A minibinder against a YubB ferredoxin-like domain

A loop tryptophan, offering both a broad aromatic face and a hydrogen-bond donor, marks this site on a YubB ferredoxin-like domain-containing protein from Sphingopyxis. The binder is a helical miniprotein of 82 residues. All structures and outcomes here are computed, with no laboratory measurement behind them.

The target sequence is: MADRVSVSFTLGGTLSPDAWLELAAVIAAEGLSIEWDGPSFEPSHRRPGDALELFANEVAWGKVEPLETFCQEHGLPYRFWAGGFFAEWSAERIVYRGGGTPDSFIADESDRVLIDRHEIVRRGNIGAILGYFDEAEFTVPPLAVAGDPDLAIRVGEQEAAHG

The starting binder is: GIAKVEQYYREQRADALELFAERGASDEVRQALADFDAEYAAMLAEIRANEGDPEKVQEDSMYLFHIAKQKFRIIKTKARRQ

In silico complex, binder last:
């Protein structure tokens, strides 16, 4: 029986409307929501102009492979945190910049990146060790779907409201 | 502990082999799994050799778990892309 932990998953990039509907179905099937213990995911939960931030509790091994797979197949960058299981494994941050293979980093329960002594030894010098932390830094871009409202109009509306 | 990481390794390795059967796997991807099998066995043996030091066993087991999660993610990613 797999142990279960919480996951926080943020994704972005660009999709066609059809690919977006496919993604939304994957998100719903994985039990992810726009808030902890939130409602079943629906396409209307996405806010144009933002990265899509998703949450789930009770995820076996902290794995969301169908969602990772979809993102990798469609070049969608993501960053996610999977919680640790006390005394068995640490929390981790996973970063996918839109190509290649994902990178994994040890994290605490607040998604602060940490380094294990084995990794320090492997890296071997201060520059390479600091590089580990630099590699973990990634801001997920907004998720854009063809046909989204014009972001310039949306910004203009906010400025008029303040004006 | 050791038992939990062994459970994870066993389950993920079985998943990877099922993926290999479904998608086909290149010699490079199969070698990546074989390389990790060897690395995993070596790391586990070292952990067992230190069973007289529970704190070191826990620390090293948690690190092995992290490595296993990372390696299986990469191996499965490569298998899907080939």

The binder's first helix meets the target's tryptophan, Trp61, and nearby Lys63. Its third helix runs past target Trp89, across several strands and alongside a helix rich in glutamates. Each mutant is made from, and compared with, the best design so far, called the working design.

With K4Y, E11D, M62L and R73H in place, the binder is predicted to bind far worse. In the starting design, its Lys4 pairs with target Asp3, Glu11 hydrogen-bonds to Trp61, Met62 lies against the Ala87–Trp89 loop, and Arg73 bridges Glu68 and Glu92. The mutant cannot be placed reliably on the target, so contacts cannot show which replacement is responsible.

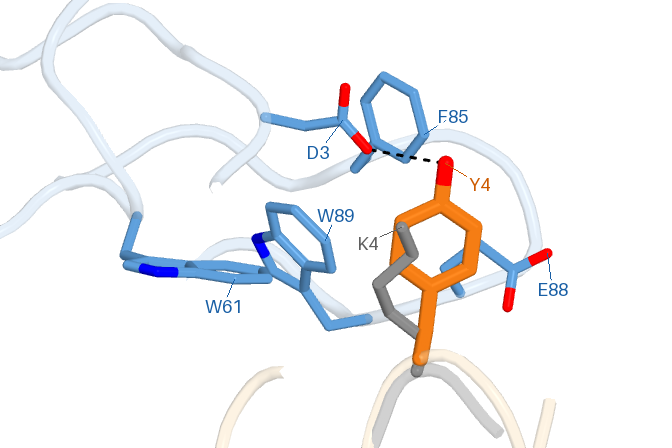
K4Y near target Asp3, Trp61 and Glu88, with the old side chain gray, the new one orange and target residues blue. Here and below, any dashes link polar atoms that lie close in one sampled model; some don't hold up in repeat predictions, and the text doesn't count them.

Y63T, Q70L, K76E and K78M appear to impair predicted binding. Binder Thr63 trades the tyrosine's packing on target Asp116 for a hydrogen bond, while Leu70 only grazes Ser104 and Met78 leaves Thr101. Binder Glu76 gains a salt bridge to target Lys63 but puts a negative charge beside Glu65, the lysine's former partner. That repulsion and the thinner packing may outweigh the gains.

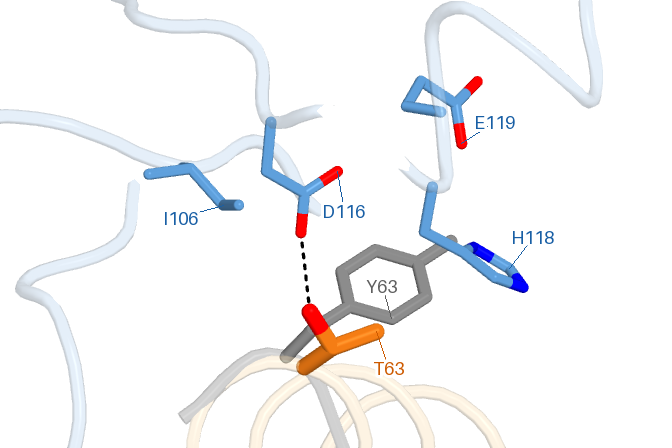
Y63T with target Ile106, Asp116, His118 and Glu119.

Predicted affinity after K4L, R73K, T77V and R80L stands far below that of the working design. Binder Lys73 still pairs with target Glu68 but loses Glu92 and Ser104, probably because one amino group cannot span as many partners as a guanidinium. The aliphatic newcomers at binder positions 4, 77 and 80 pack against the target but give up polar bonds to Asp3, Gln72, Glu65 and Thr69.

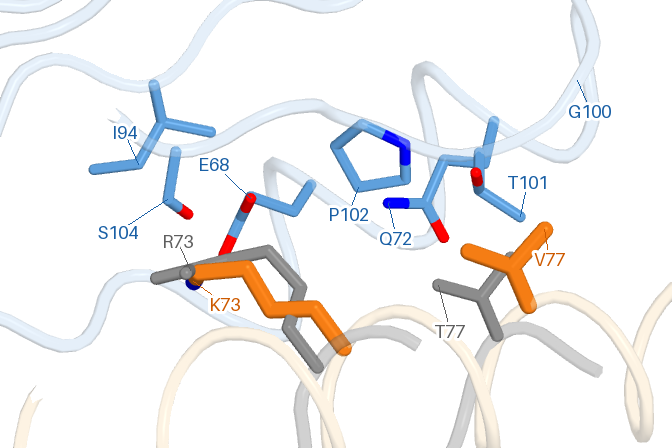
R73K and T77V with target Glu68, Gln72, Ile94, Pro102 and Ser104.

The modelled interface for G1H, K4H, Q7T and Y8F is likely worse than the working design's. Both binder histidines hydrogen-bond to target Glu88, and Thr7 and Phe8 keep contact with Trp61. However, the salt bridge to target Asp3 becomes a hydrogen bond, the bond to Met1's backbone disappears, and binder Asp15 parts from target Lys63. The new neutral bonds may be poor substitutes for the charge pairs.

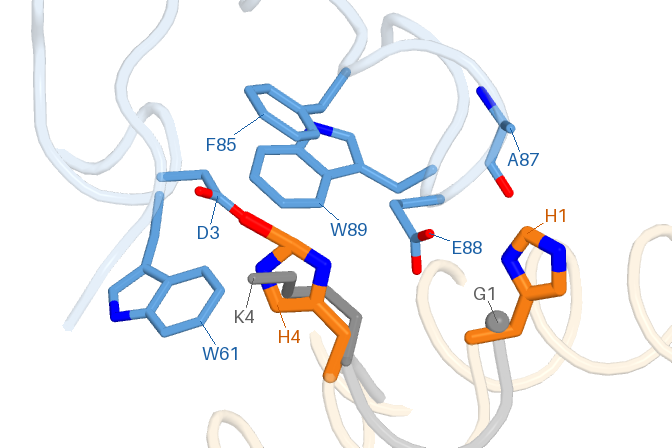
K4H and G1H with target Asp3, Trp61, Ala87 and Glu88.

Carrying Q12E and R81Q, the binder is expected to bind better. Binder Glu12 turns a hydrogen bond with target Lys63 into a salt bridge, despite the like charge of nearby Glu65. Binder Gln81 keeps the bond to target Gly100's backbone but gives up the one to Tyr96. A second carboxylate on Lys63, alongside binder Asp15, is a plausible source of the gain, although neither replacement is tested alone. Both enter the working design.

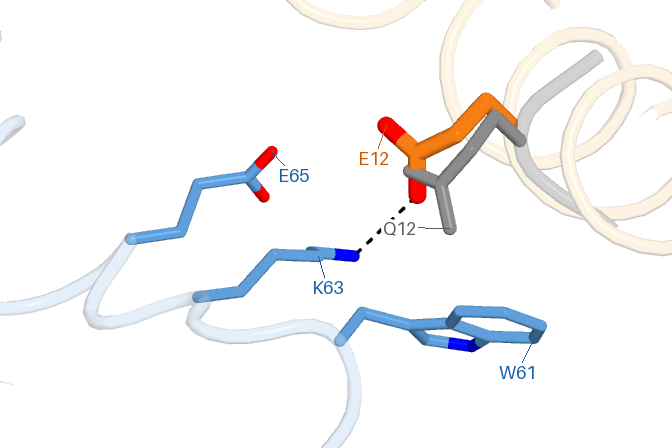
Q12E with target Trp61, Lys63 and Glu65.

F65N, R73Y, K78E and R80I appear to weaken predicted binding greatly. Binder Tyr73 hydrogen-bonds to target Glu68 and still covers Ile94 and Pro102, but forms neither salt bridge. Binder Ile80 loses the pairing with target Glu65, Glu78 leaves Thr101, and Asn65 scarcely reaches Trp89. Removing three positive charges and adding a negative one probably suits this acidic surface badly.

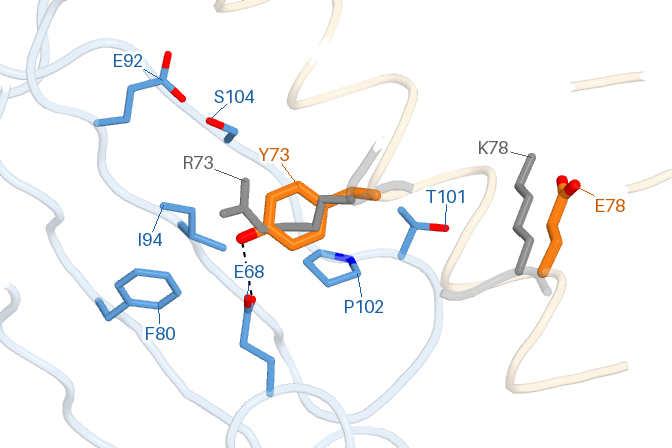
R73Y and K78E with target Glu68, Glu92, Ile94, Thr101 and Pro102.

After Y8D, E11L, K69V and R80Y, computed affinity falls well below the working design's. Binder Leu11 and Val69 cannot make their predecessors' hydrogen bonds to target Trp61, and Tyr80 rests on Thr69 without pairing with Glu65. Binder Asp8 does bridge to target Lys63, but Asp15 loses its own bridge, suggesting that the extra acid merely displaces another.

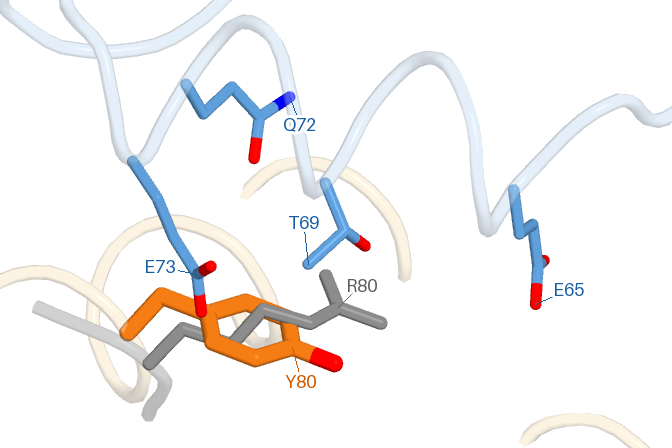
R80Y with target Glu65, Thr69, Gln72 and Glu73.

For E12Q, K76M, T77L and K78Q, the predicted interface is likely poorer than that of the working design. Restoring binder Gln12 reduces the salt bridge with target Lys63 to a hydrogen bond, and Met76 gives up the bridge to Glu65. Binder Leu77 touches target Gln72 without bonding to it, and both it and Gln78 lose Thr101. The cost may be spread over several of these losses.

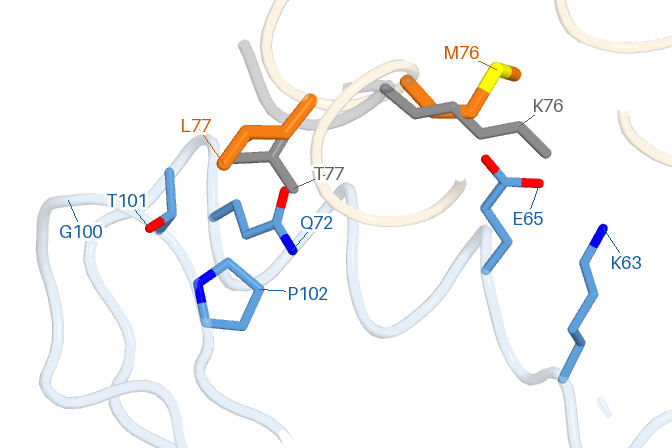
T77L and K76M with target Lys63, Glu65, Gln72, Thr101 and Pro102.

With K4A, Q58H, F65H and K69Q, the binder is modelled as binding much worse. Binder Ala4 has neither the length nor the charge to pair with target Asp3, and His58 adds a bond to Ala87's backbone. Binder positions 4, 65 and 69 all lose most or all of their contact with target Trp61, which together may loosen that end of the interface.

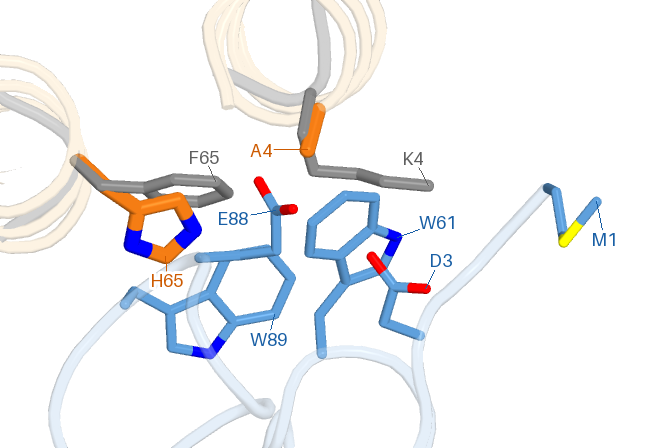
K4A and F65H with target Asp3, Trp61, Glu88 and Trp89.

E11R, Y63R, Q70H and R80K appear to impair computed binding severely. Binder Arg11 touches target Trp61 but, being a donor, cannot replace glutamate as its hydrogen-bond acceptor. Binder Arg63 keeps target His118 while losing Asp116 and Glu119, and His70 bonds to Ser104 without packing on it. Binder Lys80 holds target Thr69 but misses Glu65, so charge alone seems insufficient there.

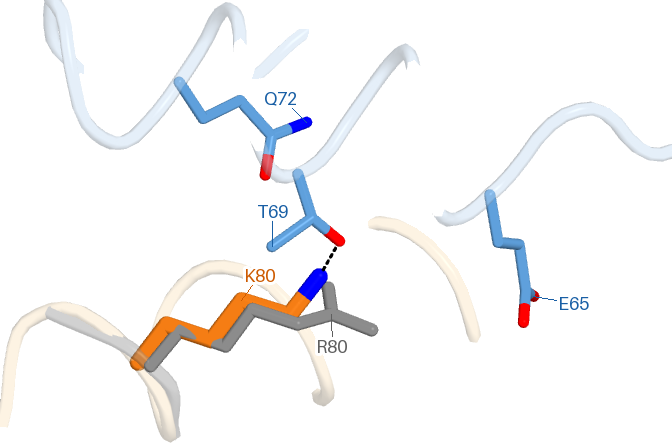
R80K with target Glu65, Thr69 and Gln72.

Expected affinity with Y63F and R73F lies far below that of the working design. Without a hydroxyl, binder Phe63 loses the bond to target Glu119 and retains only His118. Binder Phe73 lies against target Glu65, Glu68, Gln72 and Pro102, but both salt bridges and the Ser104 bond vanish. A nonpolar ring covering carboxylates leaves their charges unpaired, which is probably the larger penalty.

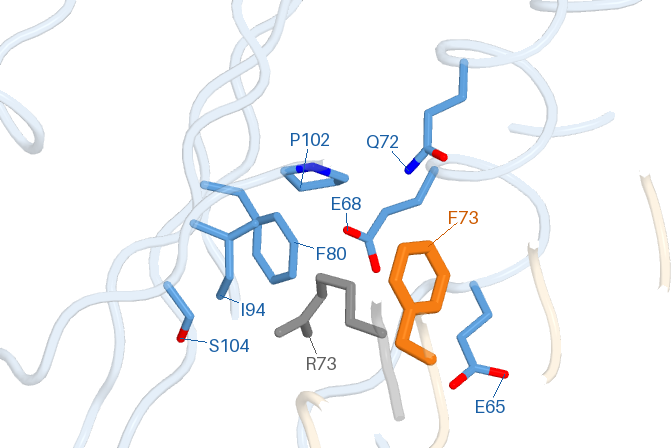
R73F with target Glu65, Glu68, Gln72, Pro102 and Ser104.

The interface computed for F65I and R73H is likely far worse than the working design's. Binder Ile65 keeps target Trp89 but not Trp61. Binder His73, shorter than arginine and usually neutral, hydrogen-bonds to target Glu68 and touches Pro102, but loses Glu92, Ile94 and Ser104. The recurring losses at this position point toward the arginine as the more costly removal.

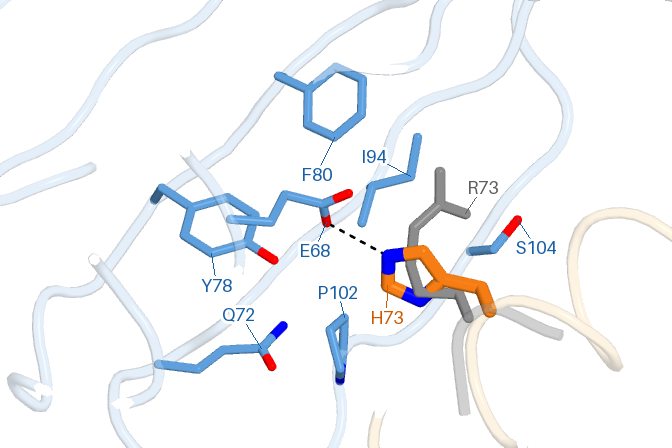
R73H with target Glu68, Ile94, Pro102 and Ser104.

Bearing Q7L, D15Y, E59W and F65R, the binder is predicted to bind much more weakly. Binder Leu7, Tyr15 and Trp59 find no lasting partners, forfeiting the bond to target Met1 and the salt bridges to Lys63 and Arg117. Binder Arg65 touches only target Trp89, and Lys4 and Tyr8 also slip off Trp61. New bridges to target Glu88 and Glu92 seem unable to compensate.

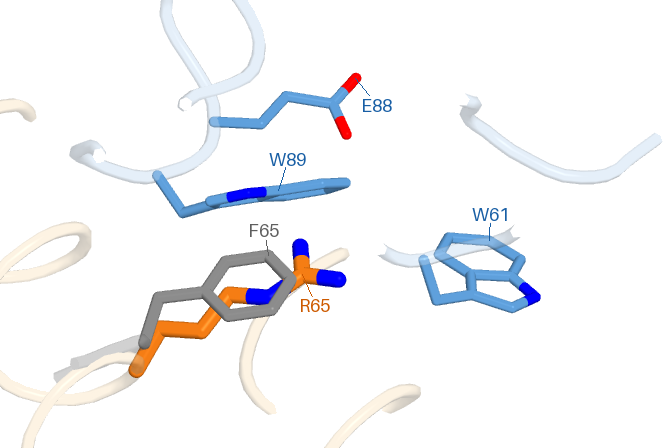
F65R with target Trp61, Glu88 and Trp89.

F65S, H66F, K69R and Q70K appear to improve predicted binding. Binder Arg69 gives up the lysine's bond to target Trp61's backbone, but stays on Trp89, hydrogen-bonds to Ser90's side chain and backbone, and forms a salt bridge with Glu92. Binder Phe66 covers target Ser104, Phe105 and Ile106 as histidine did, and adds Glu92. Binder Lys70 rests on target Ser104 without the former backbone bond. Binder Ser65 touches only target Trp89, so a ring at position 65 seems dispensable here. The richer contacts around target Glu92 may explain the gain, though no replacement is isolated. All four join the working design.

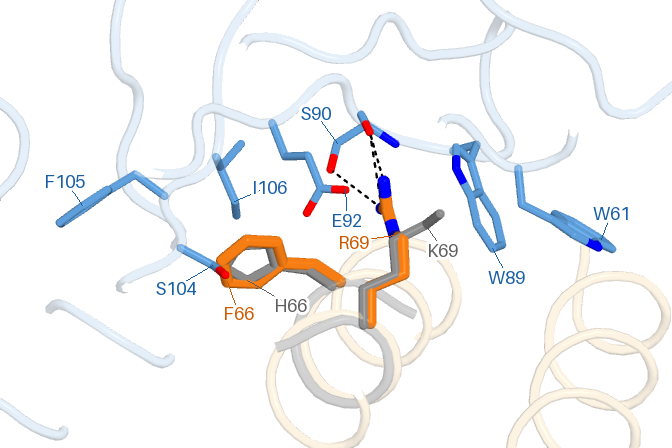
H66F and K69R with target Trp89, Ser90, Glu92, Ser104, Phe105 and Ile106.

Modelled affinity after R69Y and R73K drops far below the working design's. Binder Tyr69 bonds to target Gly62's backbone and packs on Glu92 and Ile94, abandoning Trp89 and Ser90. Binder Lys73 again pairs only with target Glu68. Target Glu92 thus goes from two salt bridges to none, a plausible reason for the fall.

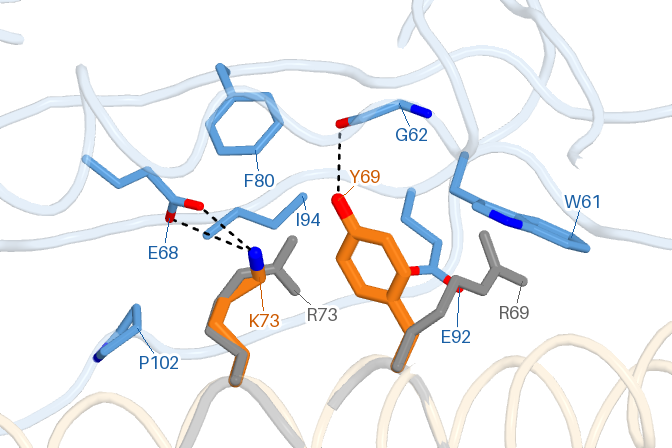
R73K and R69Y with target Gly62, Glu68, Glu92 and Ile94.

With F66L and R69K, the predicted interface is likely much poorer than that of the working design. Binder Leu66 reaches only target Ile106, where the flat ring also covered Glu92, Ser104 and Phe105. Binder Lys69 keeps the bond to target Ser90's backbone but loses its side chain and the Glu92 salt bridge. Shape seems to matter, since preserving hydrophobicity and charge is not enough.

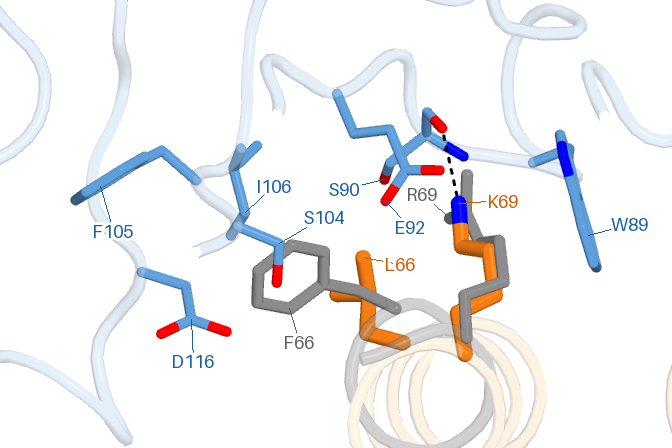
R69K and F66L with target Ser90, Glu92, Ser104, Phe105 and Ile106.

With M62F and S65M in place, the binder is expected to bind about the same. Binder Phe62 adds target Trp89 to the methionine's loop contacts, and Met65 touches Trp89 just as serine did. Small gains and losses nearby may cancel, and this loop appears to tolerate different side chains. The working design stays unchanged.

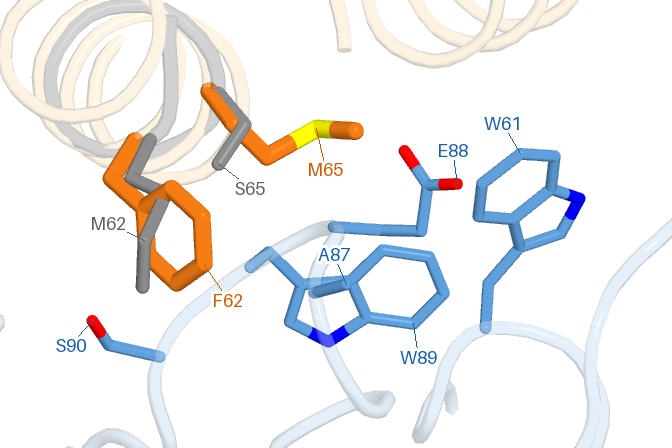
M62F and S65M with target Ala87, Glu88, Trp89 and Ser90.

R23P and R69Y appear to reduce predicted binding sharply. Binder Pro23 removes a salt bridge to target Glu73 and may disturb the first helix. Binder Tyr69 again exchanges the bonds to target Ser90 and Glu92 for one to Gly62's backbone, and Arg73 loses its bond to Ser104. A second large drop with Tyr69 supports arginine at this position, although the proline may contribute.

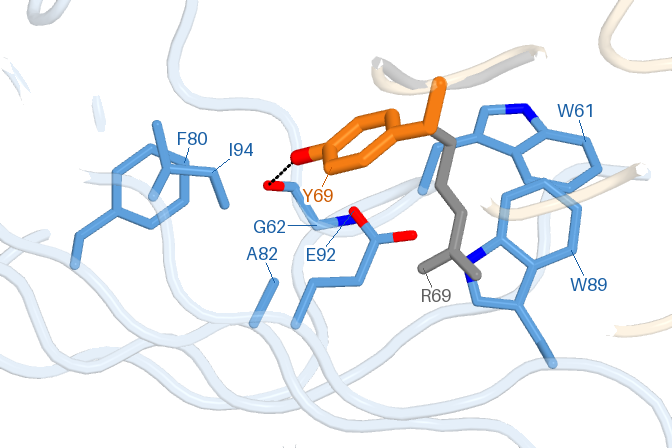
R69Y with target Gly62, Trp89, Glu92 and Ile94.

The best design overall carries Q12E, F65S, H66F, K69R, Q70K and R81Q. Its interface is modelled with confidence, and it is predicted to bind better than the starting design.

Its sequence is: GIAKVEQYYREERADALELFAERGASDEVRQALADFDAEYAAMLAEIRANEGDPEKVQEDSMYLSFIARKKFRIIKTKARQQ

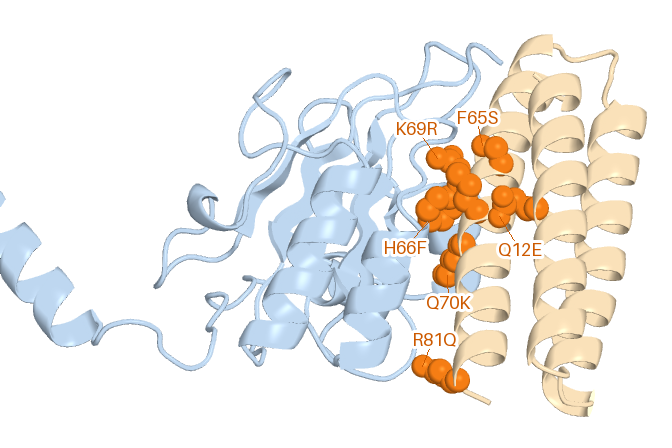
The final complex, with the target pale blue, the binder pale orange and side chains that differ from the start as orange spheres.

The predictions favor arginines at binder positions 69 and 73, which share target Glu92 while bonding to Ser90, Glu68 and Ser104. Every mutant lacking Arg73 is predicted to bind far worse, though each carries other replacements too. Beside the arginines, phenylalanine at binder position 66 suits the strand from target Ser104 to Ile106. Binder Lys76 and Arg80 answer target Glu65, Thr77 supplies a hydroxyl for Gln72, and Tyr63 covers Asp116 and His118.

On the binder's first helix, the favored pattern is Lys4 against target Asp3, Tyr8 and the acceptor Glu11 at Trp61, and acids at positions 12 and 15 around Lys63. Binder positions 62 and 65 seem more accommodating. The predictions disfavor replacing the central arginines with lysine or aromatic rings, trading bonded polar side chains for hydrophobic ones, and adding acids along the end of the third helix that faces the target's glutamates.